# Designing a nanobody against a DUF2190 family protein

The target, a DUF2190 family protein or one domain of it: MATITSTTLQGAGGRVVTRTTLTTSDTFTYNQNKGAILILDNVTAGALTVVIDGAGGSTVPVTGIGNVDVTAGYSTGSIAAGACVAIPLDSVFQYLQGVIAVTGGTGIKATLVEY

The starting nanobody, numbered sequentially along its chain, as is the target: QVQLQESGGGLVQAGGSLTLSCAVSGLTVSTYPIGWFRQAPGKEREFVAAIEWHGGHTYYTDSVKGRFTISRDNAKNTVFLQMNSLKPEDTAVYYCAALKYFNLYTLGLDESYDYWGQGTQVTVSS

Here is the predicted structure of the unmutated complex.
């Protein structure tokens, strides 16, 4: 279990980002409205599906829709070997309540950036 | 040019089933969220269901959960709405629409959608 630590991008200049190698279950802190992006670089030899689950298995009311079941977490779908995906976390913040677990991504290089 | 074309509407008895299709051109259904909305006479247009891009997550308004299923066929660039156990209150014009950027808090808001079909009538008789 690892903590995926964020790199703050606000301010001038480039900066070194932290790349965290995922294990069976890892965690991160979601800071809403910070432009948080989770980048998942599948450097492994096989396709992997990553699930991000912050809620303790509940429903969340969403304006215009009704009750959304976030129990299963937010799935990336299949990330092919060698592919890299970026997830704008504010777009799925309803899944990111409480302690956030990242599963299914063993060996993936994760980068969390905030602005 | 982006075009969305609904088909499959019609008259059906309560308890029956109907499948709506949304053929999309000018956009790829695997990269744009596609939603279904409906408008009954004298009512505001309301969200029914949507499917988001890469992860394929599906979302439903409460009154259709367990009865309606949204799906897509990426090879045909088409989204489907399977409607089972239809009720008279499901009677409406059904529209498909495309959302330029997936965002769960705007997914159910018709004013957030950029492209719309012309609609197909579904009538459920008692």
């Amino acid at each position: 279990m690892a903590t995926i630590t964020s790199t703050t991008l606000q301010g001038a200049g480039g900066r070194v980002v932290t790349r965290t190698t995922l294990t069976t279950s890892d965690t991160f802190t979601y800071n809403q409205n910070k432009g948080a992006i989770l980048i998942l670089d599948n450097v492994t030899a096989g396709a992997l599906t990553v699930v991000i689950d912050g809620a303790g298995g509940s429903t969340v009311p969403v304006t215009g829709i009704g009750n959304v079941d976030v129990t299963a977490g937010y799935s990336t779908g299949s990330i092919a070997a060698g592919a890299c995906v970026a997830i704008p976390l504010d777009s799925v913040f309803q899944y990111l309540q409480g302690v956030i677990a990242v599963t299914g991504g063993t060996g993936i290089k994760a980068t969390l950036v905030e602005y | 040019q982006v075009q969305l074309q609904e088909s499959g509407g019609g008259l059906v008895q309560a308890g029956g089933s109907l499948t709506l299709s949304c053929a999309v051109s000018g956009l790829t259904v695997s990269t744009y969220p596609i939603g279904w909305f409906r408008q009954a006479p004298g009512k505001e247009r309301e969200f029914v269901a949507a499917i988001e891009w890469h992860g394929g997550h599906t979302y439903y308004t409460d009154s259709v959960k367990g009865r309606f299923t949204i799906s897509r066929d990426n090879a045909k660039n088409t989204v489907f709405l399977q409607m089972n156990s239809l009720k008279p209150e499901d009677t409406a014009v059904y529209y498909c629409a495309a959302l330029k950027y997936f965002n769960l808090y705007t997914l159910g808001l018709d004013e957030s959608y950029d492209y719309w079909g012309q609609g197909t009538q579904v009538t459920v008789s008692s």

All structures and binding outcomes here are computed predictions, not measurements.

## 1. What happens when Tyr105 goes to Leu and Glu111 to Tyr?

Both sit in the nanobody's CDR3 loop. Tyr105 only grazes the target's Thr63 and Gln94, and Glu111 makes no lasting contact.

The pair is predicted to strengthen binding, and both substitutions are carried forward. Leu105 rests against target Phe93, a plausible hydrophobic gain, while Tyr111 stays off the target. Elsewhere, nanobody Glu52 gains packing and a hydrogen bond with target Tyr74, and nanobody Leu104 loses touch with target Tyr95. Neither substitution can be credited alone.

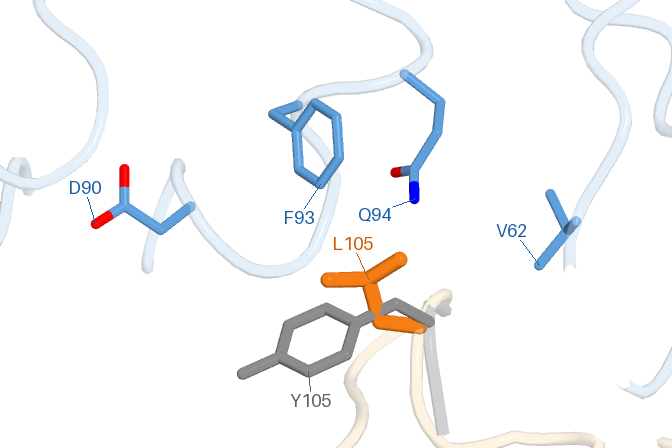
Tyr105 to Leu, with the old side chain gray, the new one orange and target Val62, Asp90, Phe93 and Gln94 blue. Only one of the repeated predictions is pictured each time, with dashes for its possible hydrogen bonds; some don't hold up in repeat predictions, and the text doesn't count them.

## 2. Does changing Leu104 to Ile matter?

This CDR3 leucine touches the target's Val62 and Gln94, and its backbone hydrogen-bonds to that of helical Ser91.

The variant scores far below the best design so far. Ile104 keeps those interactions and adds packing with Ser91 and Val92, although nanobody Glu52 no longer rests on target Tyr74. The contacts hardly explain so large a drop; branching close to the backbone may strain the loop.

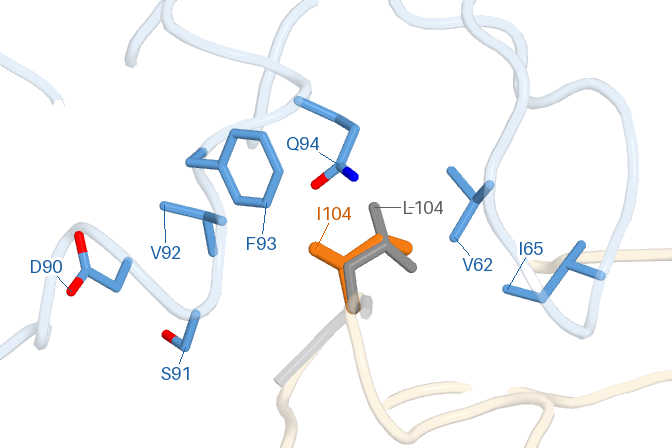
Leu104 to Ile near target Val62, Ser91, Val92 and Gln94.

## 3. How does Leu105 to Arg fare?

Leu105, in CDR3, lies against the target's Phe93.

Predicted binding is about the same, so leucine stays. Arg105 still touches Phe93 and forms a salt bridge with target Asp90, while nanobody Glu52 loses its packing with target Tyr74. Arginine's aliphatic stem can probably stand in for leucine, and an exposed salt bridge often gains little over hydration.

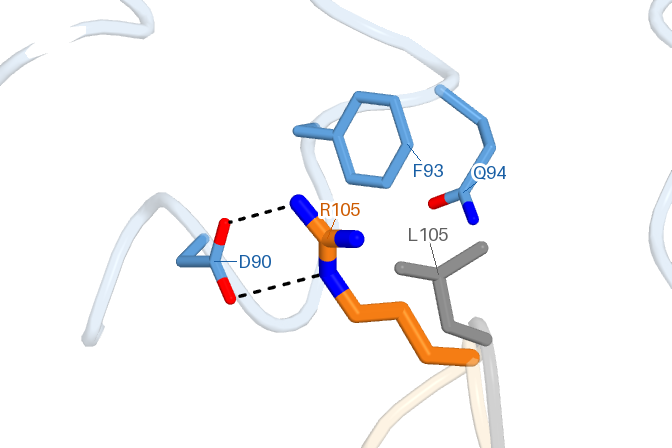
Leu105 to Arg beside target Asp90, Phe93 and Gln94.

## 4. What comes of Tyr59 to Phe with Asn103 to Gly?

Tyr59 in CDR2 leans on the target's Val68 and hydrogen-bonds to its Tyr95. Asn103 in CDR3 sits against target Ser91.

Together they are expected to hurt badly. Phe59 keeps Val68 but lacks the hydroxyl for the hydrogen bond, and Gly103 scarcely reaches Ser91. The lost bond, a more flexible CDR3, or both could be responsible.

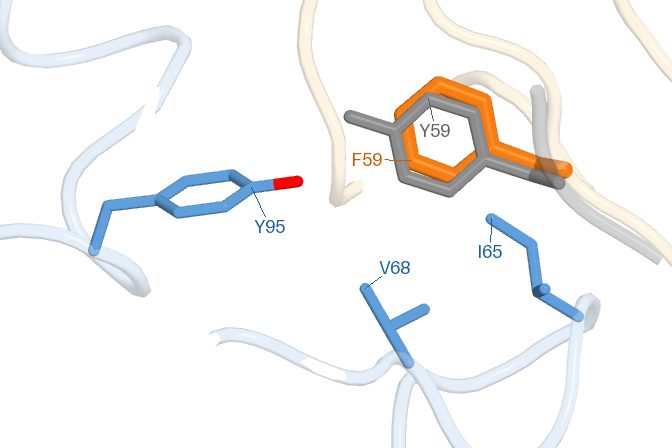
Tyr59 to Phe with target Ile65, Val68 and Tyr95.

## 5. What follows from Trp53 to Lys and Leu104 to Gln?

Trp53 in CDR2 brushes the target's Tyr74 and Ala86. Leu104 in CDR3 contacts target Val62 and Gln94 and bonds to the Ser91 backbone.

This variant ranks far lower, and its placement is too uncertain to read contacts from. A polar amide may suit leucine's partly hydrophobic site poorly, but the new lysine could also contribute.

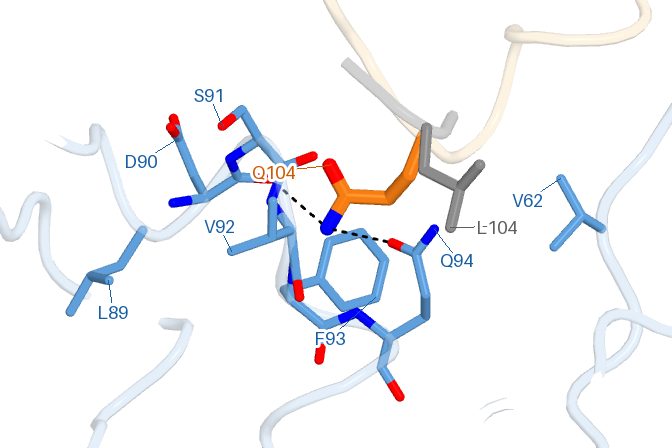
Leu104 to Gln among target Val62, Ser91, Val92 and Gln94.

## 6. What is the effect of His57 to Tyr?

His57 in CDR2 lies along the target's loop residues Tyr74 and Ser75, hydrogen-bonding to the Ser75 backbone.

The substitution is predicted to weaken binding greatly. Tyr57 retains these contacts and also bonds to the backbone of target Gly73. However, nanobody Glu52 loses its packing with target Tyr74, and nanobody Asp62 its bond to the backbone of target Asn67. The longer side chain may nudge the whole nanobody out of position.

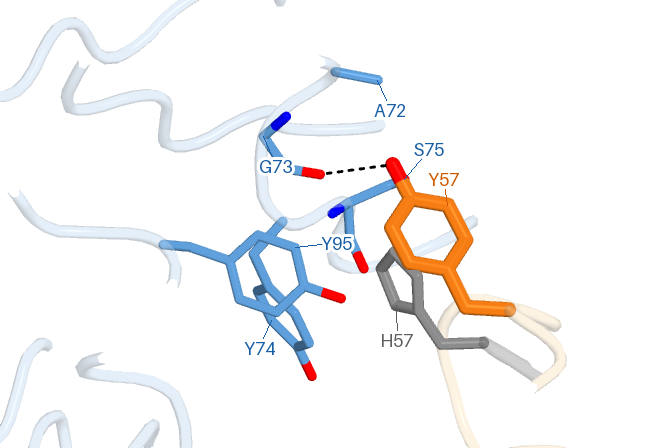
His57 to Tyr alongside target Gly73, Tyr74 and Ser75.

## 7. What does Phe102 to Tyr do?

Phe102 in CDR3 sets its ring against the target's helical Val92, and its backbone hydrogen-bonds to target Ser91.

The variant scores far below the best design so far, and no reliable binding arrangement emerges. The only addition is a hydroxyl, which may be costly to bury in this nonpolar contact.

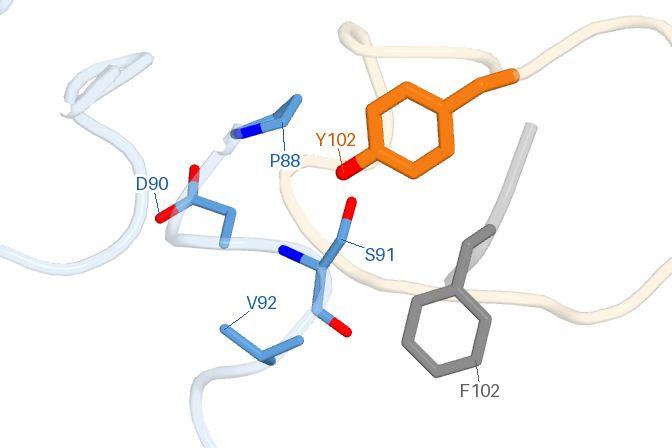
Phe102 to Tyr, overlaid on the earlier design's pose, near target Pro88, Ser91 and Val92.

## 8. How do Glu52 to Leu and Gly108 to Leu play out?

Glu52 in CDR2 touches and hydrogen-bonds to the target's Tyr74. Gly108 in CDR3 just skims target Gly64 and Ile65.

The pair is expected to hurt a great deal, and the predicted complex is too doubtful to interpret. Leu52 cannot make glutamate's hydrogen bond, and Leu108 may crowd a spot where glycine fits. Their effects cannot be separated.

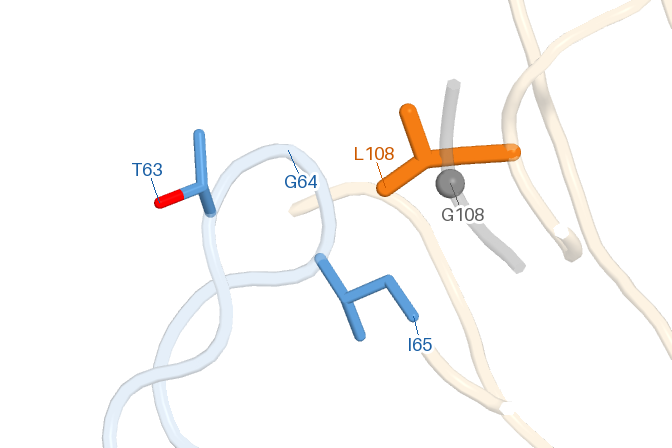
Gly108 to Leu next to target Thr63, Gly64 and Ile65.

## 9. Where do Tyr59 to Trp and Phe102 to Arg lead?

In CDR2, Tyr59 meets the target's Val68 and bonds to its Tyr95. In CDR3, Phe102 covers target Val92 and bonds through its backbone to Ser91.

The combination ranks much lower. Trp59 preserves both of tyrosine's interactions, whereas Arg102 loses Val92 and the hydrogen bond, only grazing Ser91. Charge at a hydrophobic site is the likelier culprit, although tryptophan's bulk may also matter.

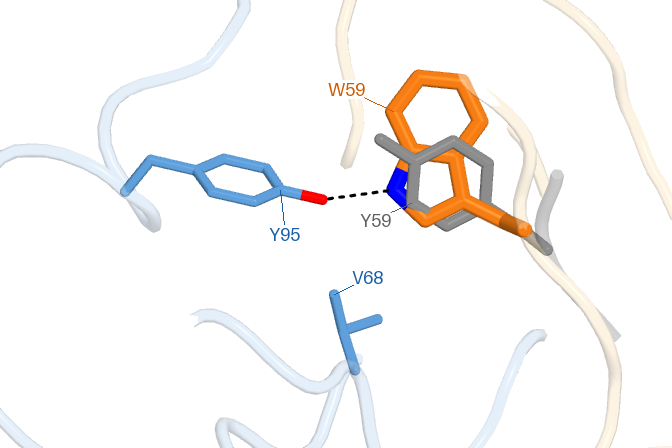
Tyr59 to Trp with target Val68 and Tyr95.

## 10. What about Phe102 to Asn with Leu107 to Gly?

Both belong to CDR3, where Phe102 engages the target's Val92 and Ser91, and Leu107 rests on its Ile65.

Binding is predicted to weaken sharply, with no dependable placement on the target. Each substitution removes a hydrophobic side chain from a hydrophobic partner, so either could account for the drop.

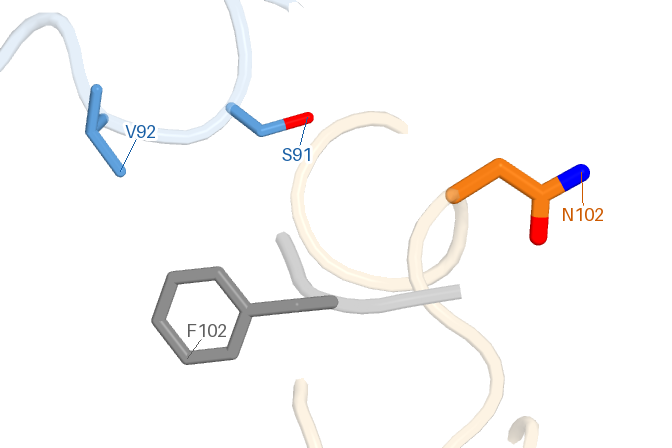
Phe102 to Asn, superimposed on the earlier design's pose, by target Ser91 and Val92.

## 11. What changes with Leu109 to Gly?

Leu109 in CDR3 leans against Thr63 in a target loop.

The variant scores below the best design so far, though less steeply than the other losses up to here. Gly109 makes no persistent contact. Leucine probably contributes by covering threonine's methyl group, and may also steady CDR3.

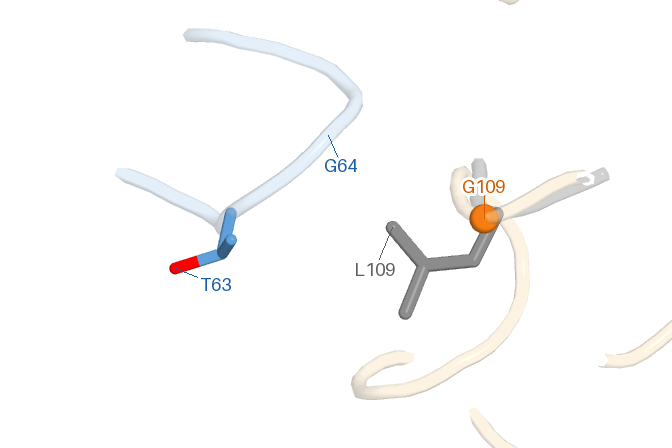
Leu109 to Gly near target Thr63 and Gly64.

## 12. What results from His54 to Phe and Leu99 to Ala?

His54 in CDR2 hydrogen-bonds to the backbone of the target's Thr76 and touches its Val85. Leu99 in CDR3 has no lasting target contact.

These substitutions are expected to help, and both are kept. Phe54 gives up the hydrogen bond but nestles among target Tyr74, Thr76, Val85 and Ile87, while Ala99 remains off the target. Nanobody Asp62 now touches target Gly66, and nanobody Leu104 regains target Tyr95. A nonpolar ring on a largely hydrophobic patch is the likely explanation, though an indirect effect of Ala99 is possible.

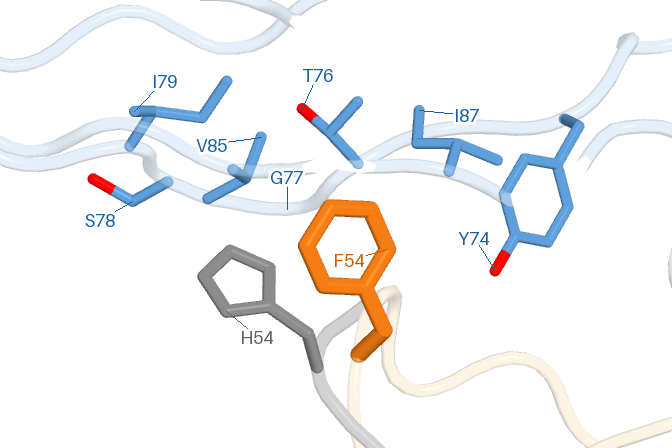
His54 to Phe amid target Tyr74, Thr76, Val85 and Ile87.

## 13. How does Tyr59 to Met turn out?

Tyr59 in CDR2 still contacts the target's Val68 and hydrogen-bonds to its Tyr95.

The variant ranks far below the best design so far and cannot be placed with confidence. Flexible methionine offers neither a flat ring nor a good hydrogen-bonding group. Since it is the only substitution, this suggests the site needs one or both.

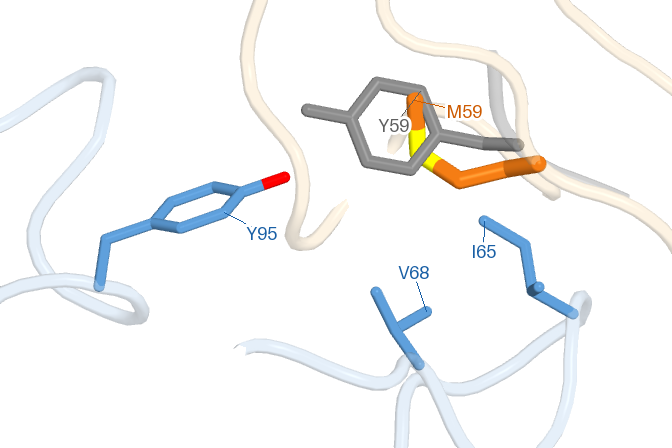
Tyr59 to Met near target Ile65, Val68 and Tyr95.

## 14. What do Phe102 to Trp and Leu109 to Met bring?

These CDR3 residues lie against the target's Val92 and Thr63, respectively.

The pair is predicted to weaken binding. Trp102 keeps Val92 and also reaches target Tyr74, while Met109 keeps Thr63. The contacts do not explain the decline; the larger ring or the more flexible methionine may fit less comfortably.

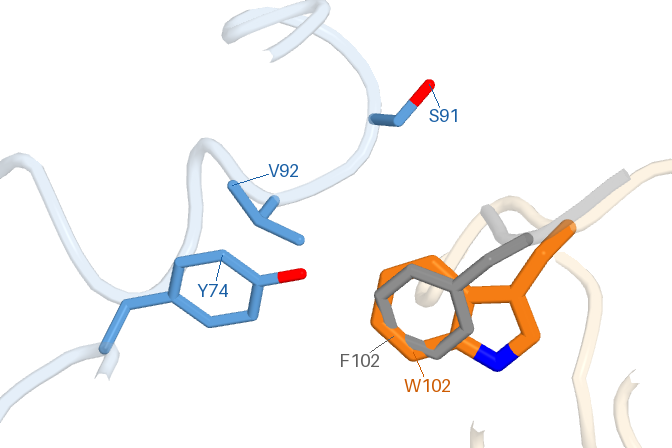
Phe102 to Trp beside target Tyr74, Ser91 and Val92.

## 15. What happens when Trp53 goes to Gly?

In the best design so far, this CDR2 tryptophan has no consistent contact with the target.

The variant ranks higher, and Gly53 is carried forward. Glycine does not touch the target either, so contacts offer no explanation. Removing the bulk or freeing the backbone may help CDR2 position its neighbors Glu52 and Phe54.

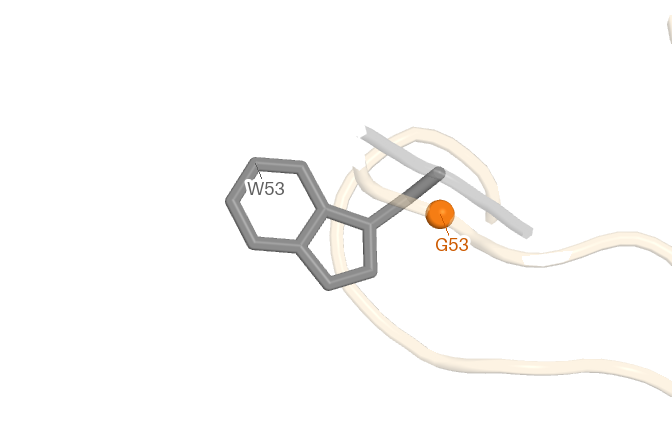
Trp53 to Gly, with no target residue close enough to be drawn.

## 16. How do Phe54 to Asn and Lys100 to Arg compare?

Phe54 in CDR2 sits among the target's Tyr74, Thr76, Val85 and Ile87. Lys100 in CDR3 has no regular contact.

This variant scores far below the best design so far. Asn54 only skims Tyr74, Thr76 and Val85 and loses Ile87, while Arg100 stays off the target. A small polar side chain probably leaves the hydrophobic patch uncovered, though Arg100 is not tested separately.

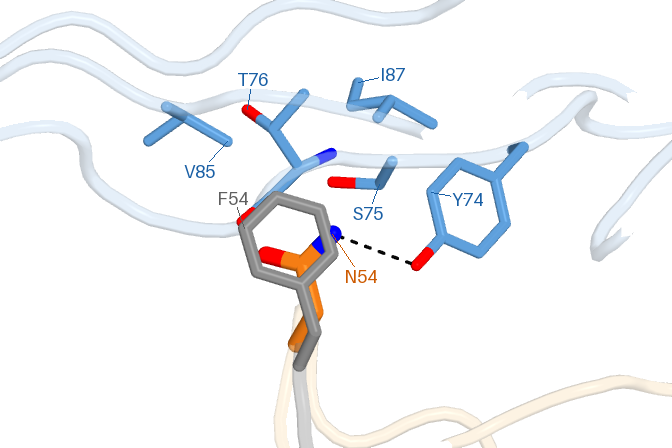
Phe54 to Asn near target Tyr74, Thr76, Val85 and Ile87.

## What this target wants from a binder

The best design overall is variant 15, which carries Trp53 to Gly, His54 to Phe, Leu99 to Ala, Tyr105 to Leu and Glu111 to Tyr. It ranks far higher than the start, with a confidently predicted interface.

Its sequence is: QVQLQESGGGLVQAGGSLTLSCAVSGLTVSTYPIGWFRQAPGKEREFVAAIEGFGGHTYYTDSVKGRFTISRDNAKNTVFLQMNSLKPEDTAVYYCAAAKYFNLLTLGLDYSYDYWGQGTQVTVSS

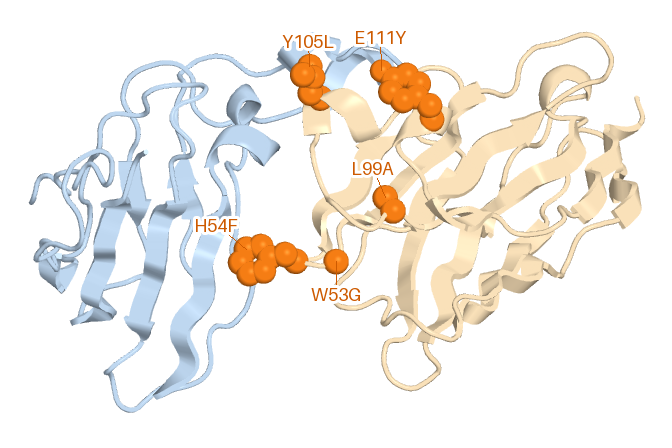
The final complex, with the target pale blue, the nanobody pale orange and side chains that differ from the start as orange spheres.

In CDR2, the predictions favor Phe54 on the target's Tyr74, Thr76, Val85 and Ile87 patch, with glycine at 53. Around it, Glu52, His57 and Tyr59 combine packing with hydrogen bonds to target Tyr74, Ser75 and Tyr95, respectively.

In CDR3, they favor hydrophobic side chains of particular shapes: Phe102 on target Val92, Leu104 on Gln94 and Tyr95, Leu107 on Ile65 and Leu109 on Thr63. The backbones of nanobody residues 102 and 104 bond to target Ser91, and either leucine or arginine serves at 105, against Phe93. Framework residues Phe47, Thr61, Asp62 and Lys65, never varied, hold the target's strand from Ile65 to Asn67.

The predictions argue against isoleucine at 104, tyrosine at 57 or 102, methionine at 59 and glycine at 109. Paired substitutions also caution, less firmly, against polar or charged replacements at 54, 102 and 104. Added contacts alone are a poor guide, since several variants gain them and still rank lower.